Design review of a minibinder against centromere protein M

The target is centromere protein M, a component of the inner kinetochore. Its binding site combines a hydrophobic patch, bordered by arginines, with a neighboring acidic loop.

Target sequence: MSVLRPLDKLPGLNTATVLLVGSEDALLQQLADSMLKEDCASELRVHLAKALPLPSNVNRPRIDLIVFVINLHSKYSLQHVEESLHHVDASFFLGRVCFLGTGAGQEHHCILHRNTVLKLAHTYRSPLFFCDLEVEDFRATMAQRLVRMLLICAGHVRGVSALNLLSLLRTSETPPPEEL

Starting binder, 71 residues: MTKKEMYKYRDKLKEALKKIKDKRDRDTVKIYIMLVEDYATKTFKAKSEKEQKEAEKNFLKYLKIAFETAN

Predicted complex (target, then binder):
């Protein structure tokens, strides 16, 4: 069974690894580049996948955080994420998964897609952010937040755990936590 | 605690961050500033008194830890 499980490999001493999953290759690469620019003590590693399960011949690292990137203007983007979620072990949903909806600032029909993505995040008990990743400043701010969440999930921050972070960010109906 | 007071303490943390030399401690304080900001937002957007009190409690918790780390 190719179910992705957290903590299934020995941790690198100073390494924090995020997996970005989504069908928008260019946006994923831009987000990854922004995350890798962050000045921090940890060695950041970013892996990209269009969908899960990962190819069986891929030598994969330990993964501390999964970010599902959903283009709010593409039903295929949502469908691929929904299918990918079946390949993630339930223990990831204890604070090691988040959803990121992009494209929300441009379209009138985004309300329907927002509600669908909100429902998905509620079902999987995981945080949801909305961010127009095509805008460099918004992308940089989101990347900064994601790196900080990643460091928590990797255990590099004393006094706070992935579960603590989840209890902060998860709600059944709250507005998007895009404010800084 | 008021919104103005919460952001005043958050700003004091940002000033303390500038003096931290250890890179791991800087990461920790940056992250606690993020948490403090999130709990402040949650406090003022809370829909019940229980939710408000819990968010405020966590704001103070992480504020205290952040100042202790900065010292």
């Amino acid at each position: 069974m190719s179910v992705l499980r957290p903590l299934d490999k020995l941790p690198g001493l100073n390494t924090a690894t995020v997996l970005l999953v989504g069908s928008e290759d260019a946006l994923l690469q831009q987000l990854a580049d922004s995350m890798l620019k962050e000045d921090c003590a940890s060695e950041l590693r970013v892996h990209l996948a269009k969908a899960l399960p990962l190819p069986s011949n891929v030598n994969r690292p330990r993964i501390d955080l999964i970010v599902f990137v959903i283009n709010l203007h593409s039903k295929y983007s949502l469908q691929h994420v929904e299918e990918s979620l079946h390949h993630v072990d339930a223990s990831f949903f204890l604070g090691r998964v988040c959803f990121l909806g992009t494209g929300a600032g441009q379209e009138h029909h985004c309300i329907l897609h927002r509600n669908t993505v909100l429902k998905l995040a509620h079902t999987y008990r995981s945080p949801l952010f909305f961010c127009d990743l095509e805008v460099e400043d918004f992308r940089a701010t989101m990347a900064q937040r994601l790196v900080r969440m990643l460091l928590i999930c990797a255990g590099h921050v004393r006094g706070v755990s992935a579960l603590n972070l989840l209890s902060l960010l998860r709600t059944s109906e709250t507005p998007p936590p895009e404010e800084l | 605690m008021t919104k103005k007071e919460m952001y005043k303490y958050r700003d004091k943390l940002k000033e303390a961050l500038k003096k931290i030399k250890d890179k791991r401690d800087r990461d920790t304080v940056k992250i606690y500033i993020m948490l403090v900001e999130d709990y402040a937002t949650k406090t003022f957007k809370a829909k019940s008194e229980k939710e408000q009190k819990e968010a405020e409690k966590n704001f103070l918790k992480y504020l205290k830890i952040a100042f202790e780390t900065a010292n």

Nothing here has been measured; all structures and effects on binding are computed.

The binder engages through its second helix. At one end, K23, R24 and D27 meet the target loop spanning D39 to A41. In the middle, I31 sits against target R148, L151, I152 and V157. Further along, D38 pairs with target R145 and, like Y39, touches target L168. Each variant is made from the baseline, the best design so far, and replacements are always in the binder.

Judged against the baseline, the R24->K/I31->D variant's predicted hold on the target is far looser. Binder R24 originally hydrogen-bonds to target N14, but the variant has no reliable placement from which to read new contacts. Burying a carboxylate in the hydrophobic site of I31 is a plausible cost, although neither replacement is isolated.

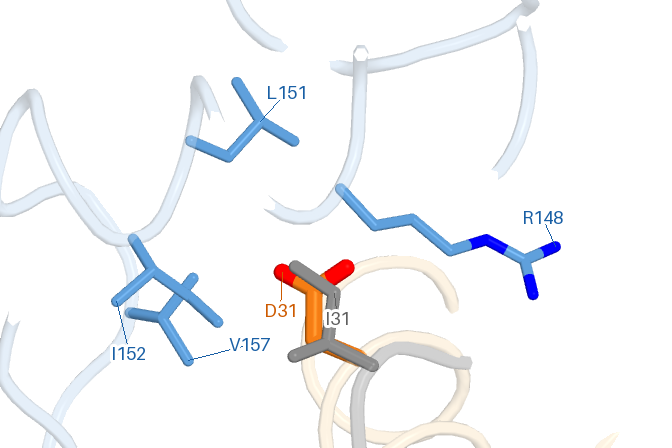
I31->D beside target R148, L151, I152 and V157, with the old side chain gray, the new one orange and target residues blue. Throughout, dashed lines are the polar contacts of just the one model drawn; the text follows the consensus of the predictions, so the two can differ.

What D38->T produces is much weaker predicted binding. Threonine still touches target L168, but target R145 loses both its salt bridge and its contact with binder M34. New contacts from binder R26 and K42 apparently cannot compensate.

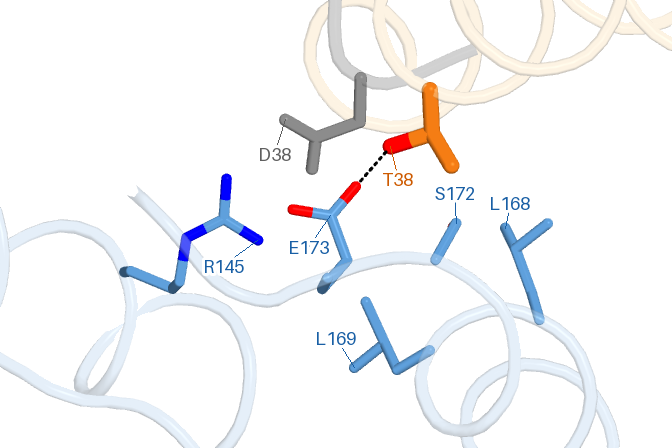
D38->T beside target R145 and L168.

Variant K30->I/I31->M is modelled as a severely compromised binder. Binder K30 only grazes target D39 and R148 beforehand, whereas I31 is well surrounded. A longer methionine may fit poorly there, but the bound arrangement is too uncertain to tell.

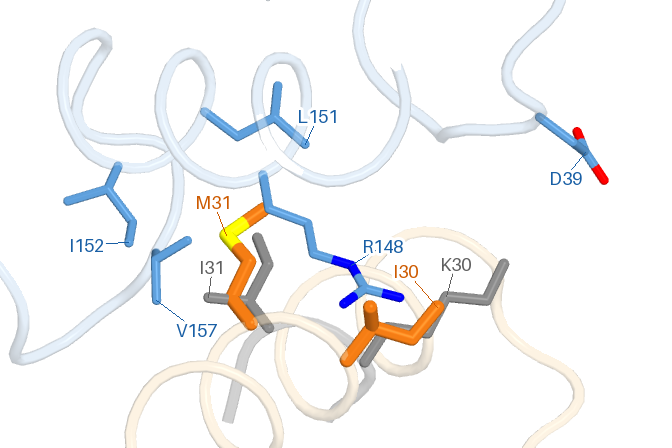
K30->I/I31->M beside target D39, R148, L151 and I152.

Y32->M/D38->K/Y39->F: a worse binder, as computed. M32 trades a hydrogen bond to the target R158 backbone for contact with target V160, and F39 stays on target L168. K38 loses the salt bridge, bringing a positive charge toward target R145, and binder M34 loses its packing. The charge reversal is a likely contributor.

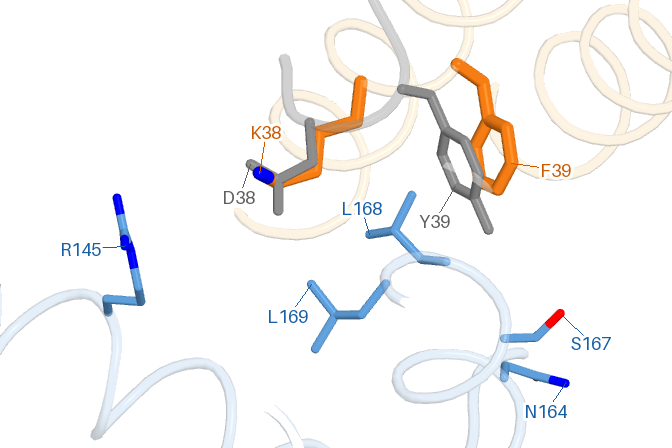
D38->K/Y39->F beside target R145, N164 and L168.

The D27->Y/I31->F/Y39->H variant is expected to bind far less tightly than the baseline. Binder D27 normally lies against target C40 and L151 and hydrogen-bonds to the target A41 backbone. Aromatic rings at 27 and 31, one turn apart, may overcrowd the site, though no dependable complex emerges to show it.

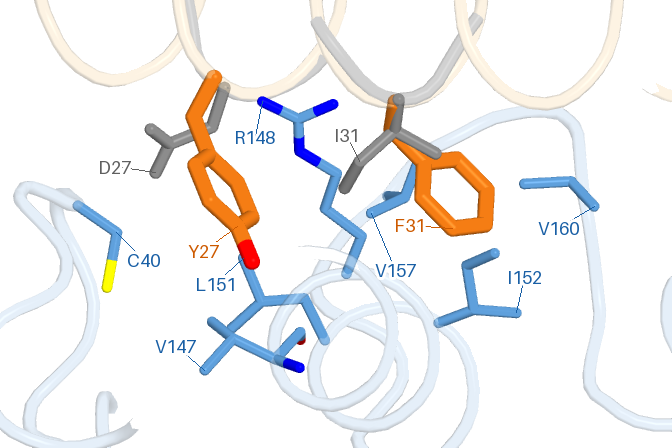
D27->Y/I31->F beside target C40, R148, L151 and V157.

The predicted binding outcome for D38->N is a loss. Asparagine preserves the size of aspartate and the contact with target L168, yet the salt bridge and binder M34's contact with target R145 both disappear. So close a substitution points to the negative charge as the useful feature.

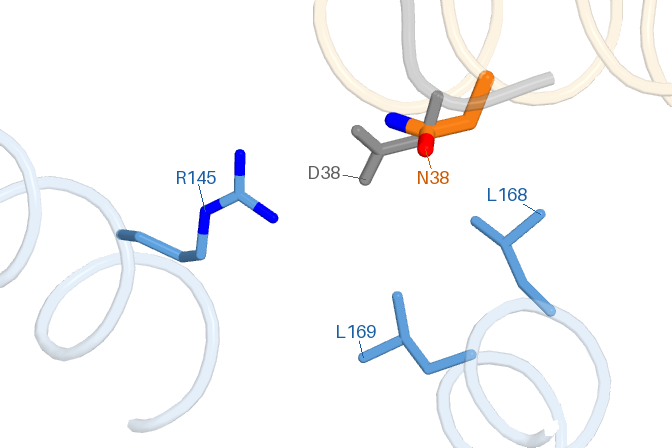
D38->N beside target R145, L168 and L169.

With K23->R/R24->I, the modelled hold on the target is looser. R23 keeps the salt bridge to target D39 and adds a hydrogen bond to the target C40 backbone. I24 cannot hydrogen-bond to target N14 and scarcely reaches target A41, making it the more probable cause.

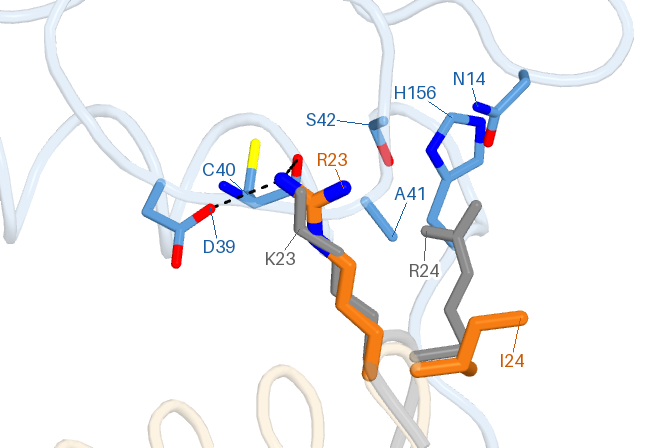
K23->R/R24->I beside target N14, D39, C40 and A41.

I31->L/Y32->K produces weaker predicted binding. Leucine, branching further from the backbone, exchanges target L151 for V160. K32 gives up the hydrogen bond to the target R158 backbone and sets a like charge near that arginine. Either change could be responsible.

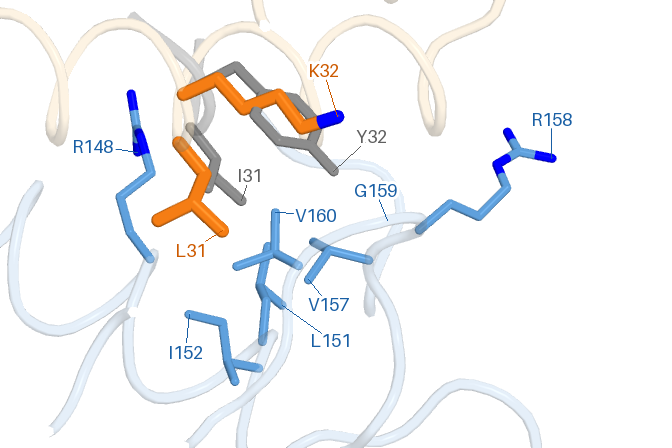
I31->L/Y32->K beside target L151, V157, R158 and V160.

Variant T28->D/K45->R behaves as an improved binder in the prediction. Where T28 only brushes target V157, D28 rests against it and forms a salt bridge with target R158, while binder Y32 gains contact with target V160. Position 45 makes no lasting contact before or after, so the new charge pair is the likelier explanation. Both replacements enter the baseline.

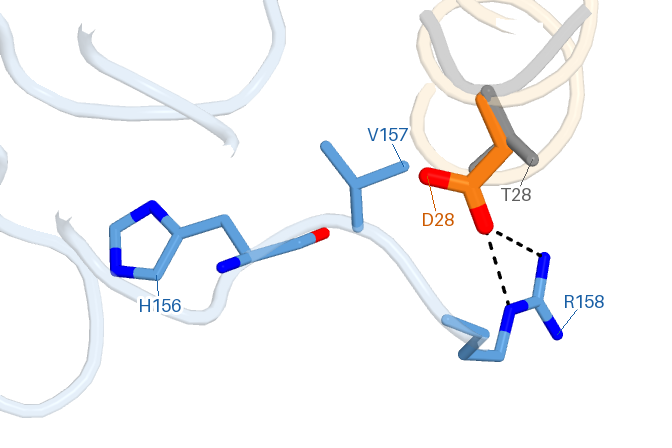
T28->D beside target H156, V157 and R158.

D27->H/K30->R/I31->M: a far worse binder by prediction, with no trustworthy bound position. Bulkier or longer side chains may disrupt the hydrogen bond from D27 to target A41 and the hydrophobic fit of I31. Their separate effects are unknown.

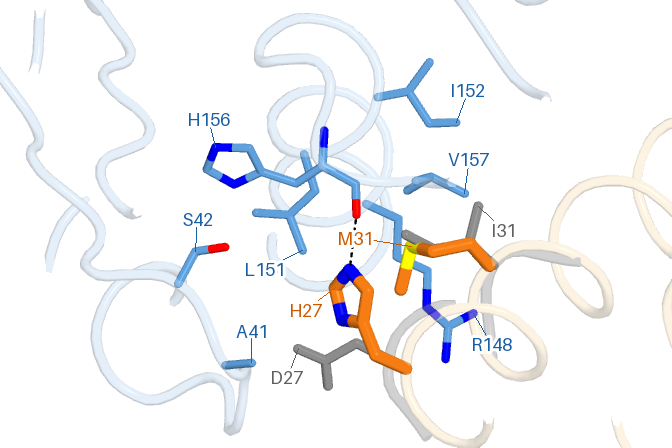
D27->H/I31->M beside target A41, R148, L151 and I152.

The D25->Y/I31->D variant is computed to bind much less tightly than the baseline. Tyrosine removes the acid through which binder D25 pairs with target R158, and aspartate again puts a charge into the hydrophobic patch. Both could hurt, but the new contacts cannot be resolved.

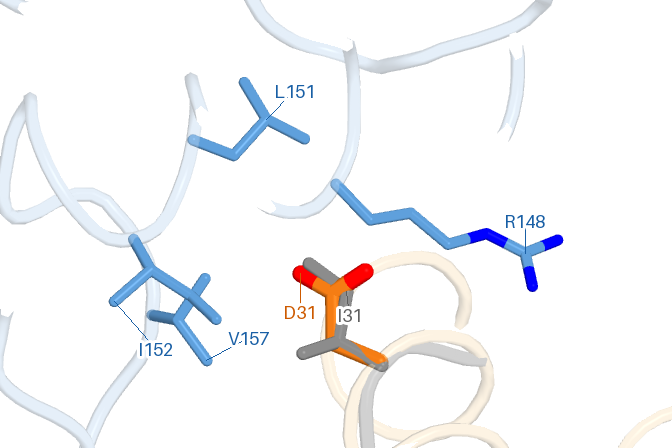
I31->D beside target R148, L151, I152 and V157.

For K23->W/D38->R, the expected outcome is a large loss of binding. The original residues form salt bridges with target D39 and R145, respectively, and neither newcomer has the matching charge. Losing anchors at both ends may explain why the variant finds no convincing placement.

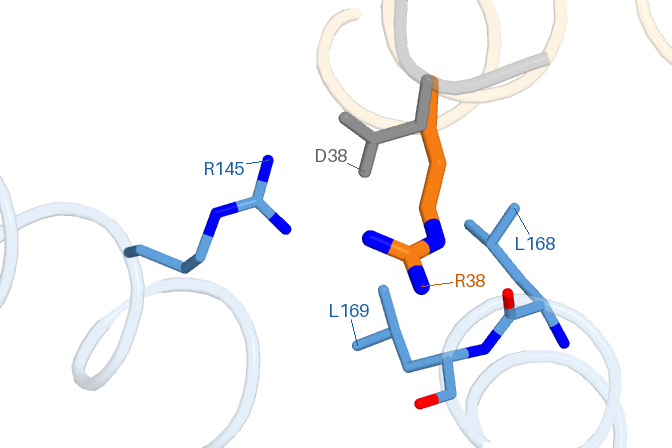
D38->R beside target R145, L168 and L169.

Against the baseline, the K14->R/K42->Y/I65->E variant's predicted hold is firmer. K42 hydrogen-bonds to the target S167 backbone, whereas Y42 lies across target L168, T171 and S172. Binder D27 also regains contact with target L151. Positions 14 and 65 have no persistent target contact, which suggests that the broad tyrosine ring supplies the benefit. All three replacements are carried forward.

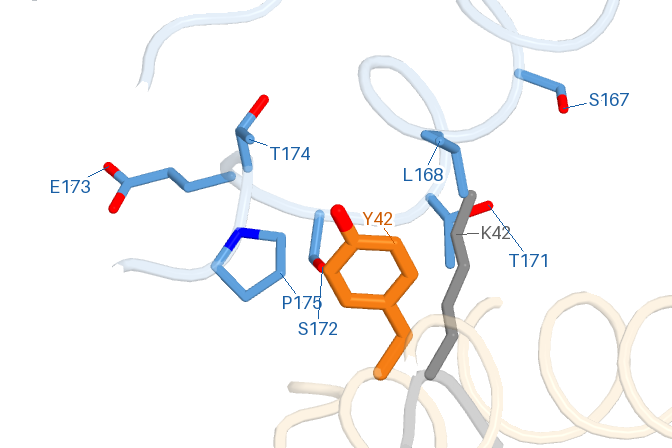
K42->Y beside target S167, L168, T171 and S172.

What I31->T produces is tighter modelled binding. Threonine keeps contact with target R148, I152 and V157 while releasing L151. Binder D27 gains a salt bridge to target R148, and binder K30 settles against that arginine despite their like charges. A smaller residue with isoleucine's beta branching may leave room for this arrangement. T31 joins the baseline.

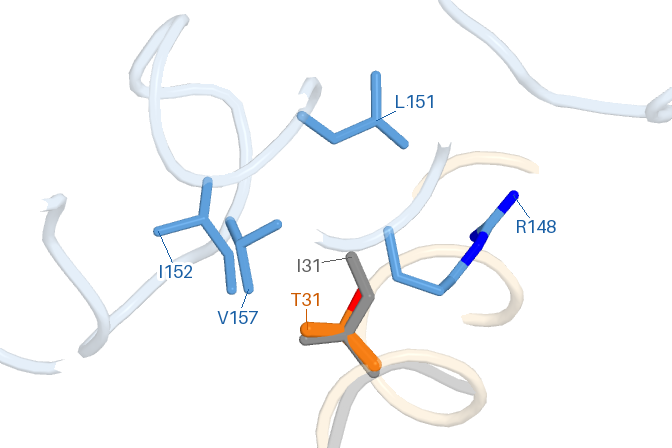
I31->T beside target R148, L151, I152 and V157.

Variant D27->S is predicted to be about equivalent to the baseline. Serine keeps contact with target C40 and replaces the salt bridge to target R148 with hydrogen bonds, but loses target A41 and L151. At target D39, binder R26 gains a salt bridge as binder K30 loses a hydrogen bond. These exchanges seem to cancel, and D27 stays.

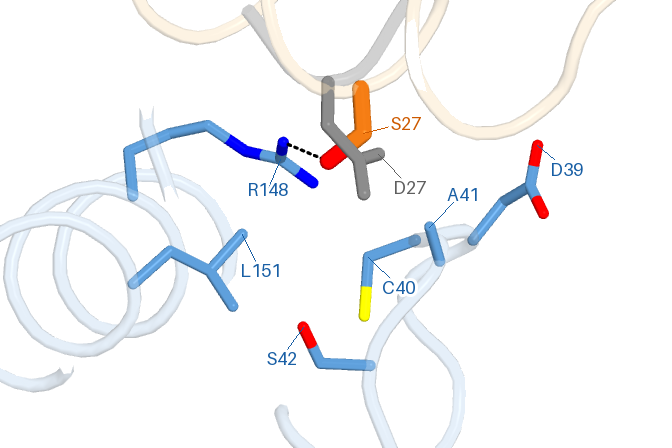
D27->S beside target C40, A41, R148 and L151.

The best design overall carries K14->R/T28->D/I31->T/K42->Y/K45->R/I65->E and is predicted to bind far better than the start, with a confidently modelled interface.

Final sequence: MTKKEMYKYRDKLREALKKIKDKRDRDDVKTYIMLVEDYATYTFRAKSEKEQKEAEKNFLKYLKEAFETAN

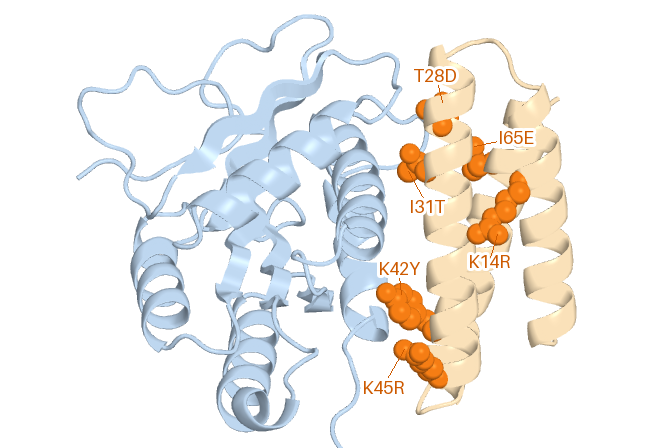
The final complex, with the target pale blue, the binder pale orange and side chains that differ from the start as orange spheres.

The predictions favor a helix whose acids meet the target's arginines: D38 opposite target R145, and D25 and D28 opposite target R158. The evidence is most direct for D38, where even asparagine falls short. Position 27 suits a small polar residue, aspartate or serine, that engages target R148. At the near end, the best design retains K23 against target D39 and hydrogen bonds from R24 to target N14 and S42.

At the center, position 31 favors a compact, uncharged, beta-branched side chain, with threonine ahead of isoleucine. Binder Y32, L35 and Y62 cover target V160, M34 rests on target R145 and R148, and Y39 and Y42 cover target L168, though none is tested alone. The predictions argue against removing the negative charge at 38 and, less certainly because those replacements come in combination, against charged or bulkier residues at 31, rings at 27, and giving up the hydrogen bonds at 24 and 32.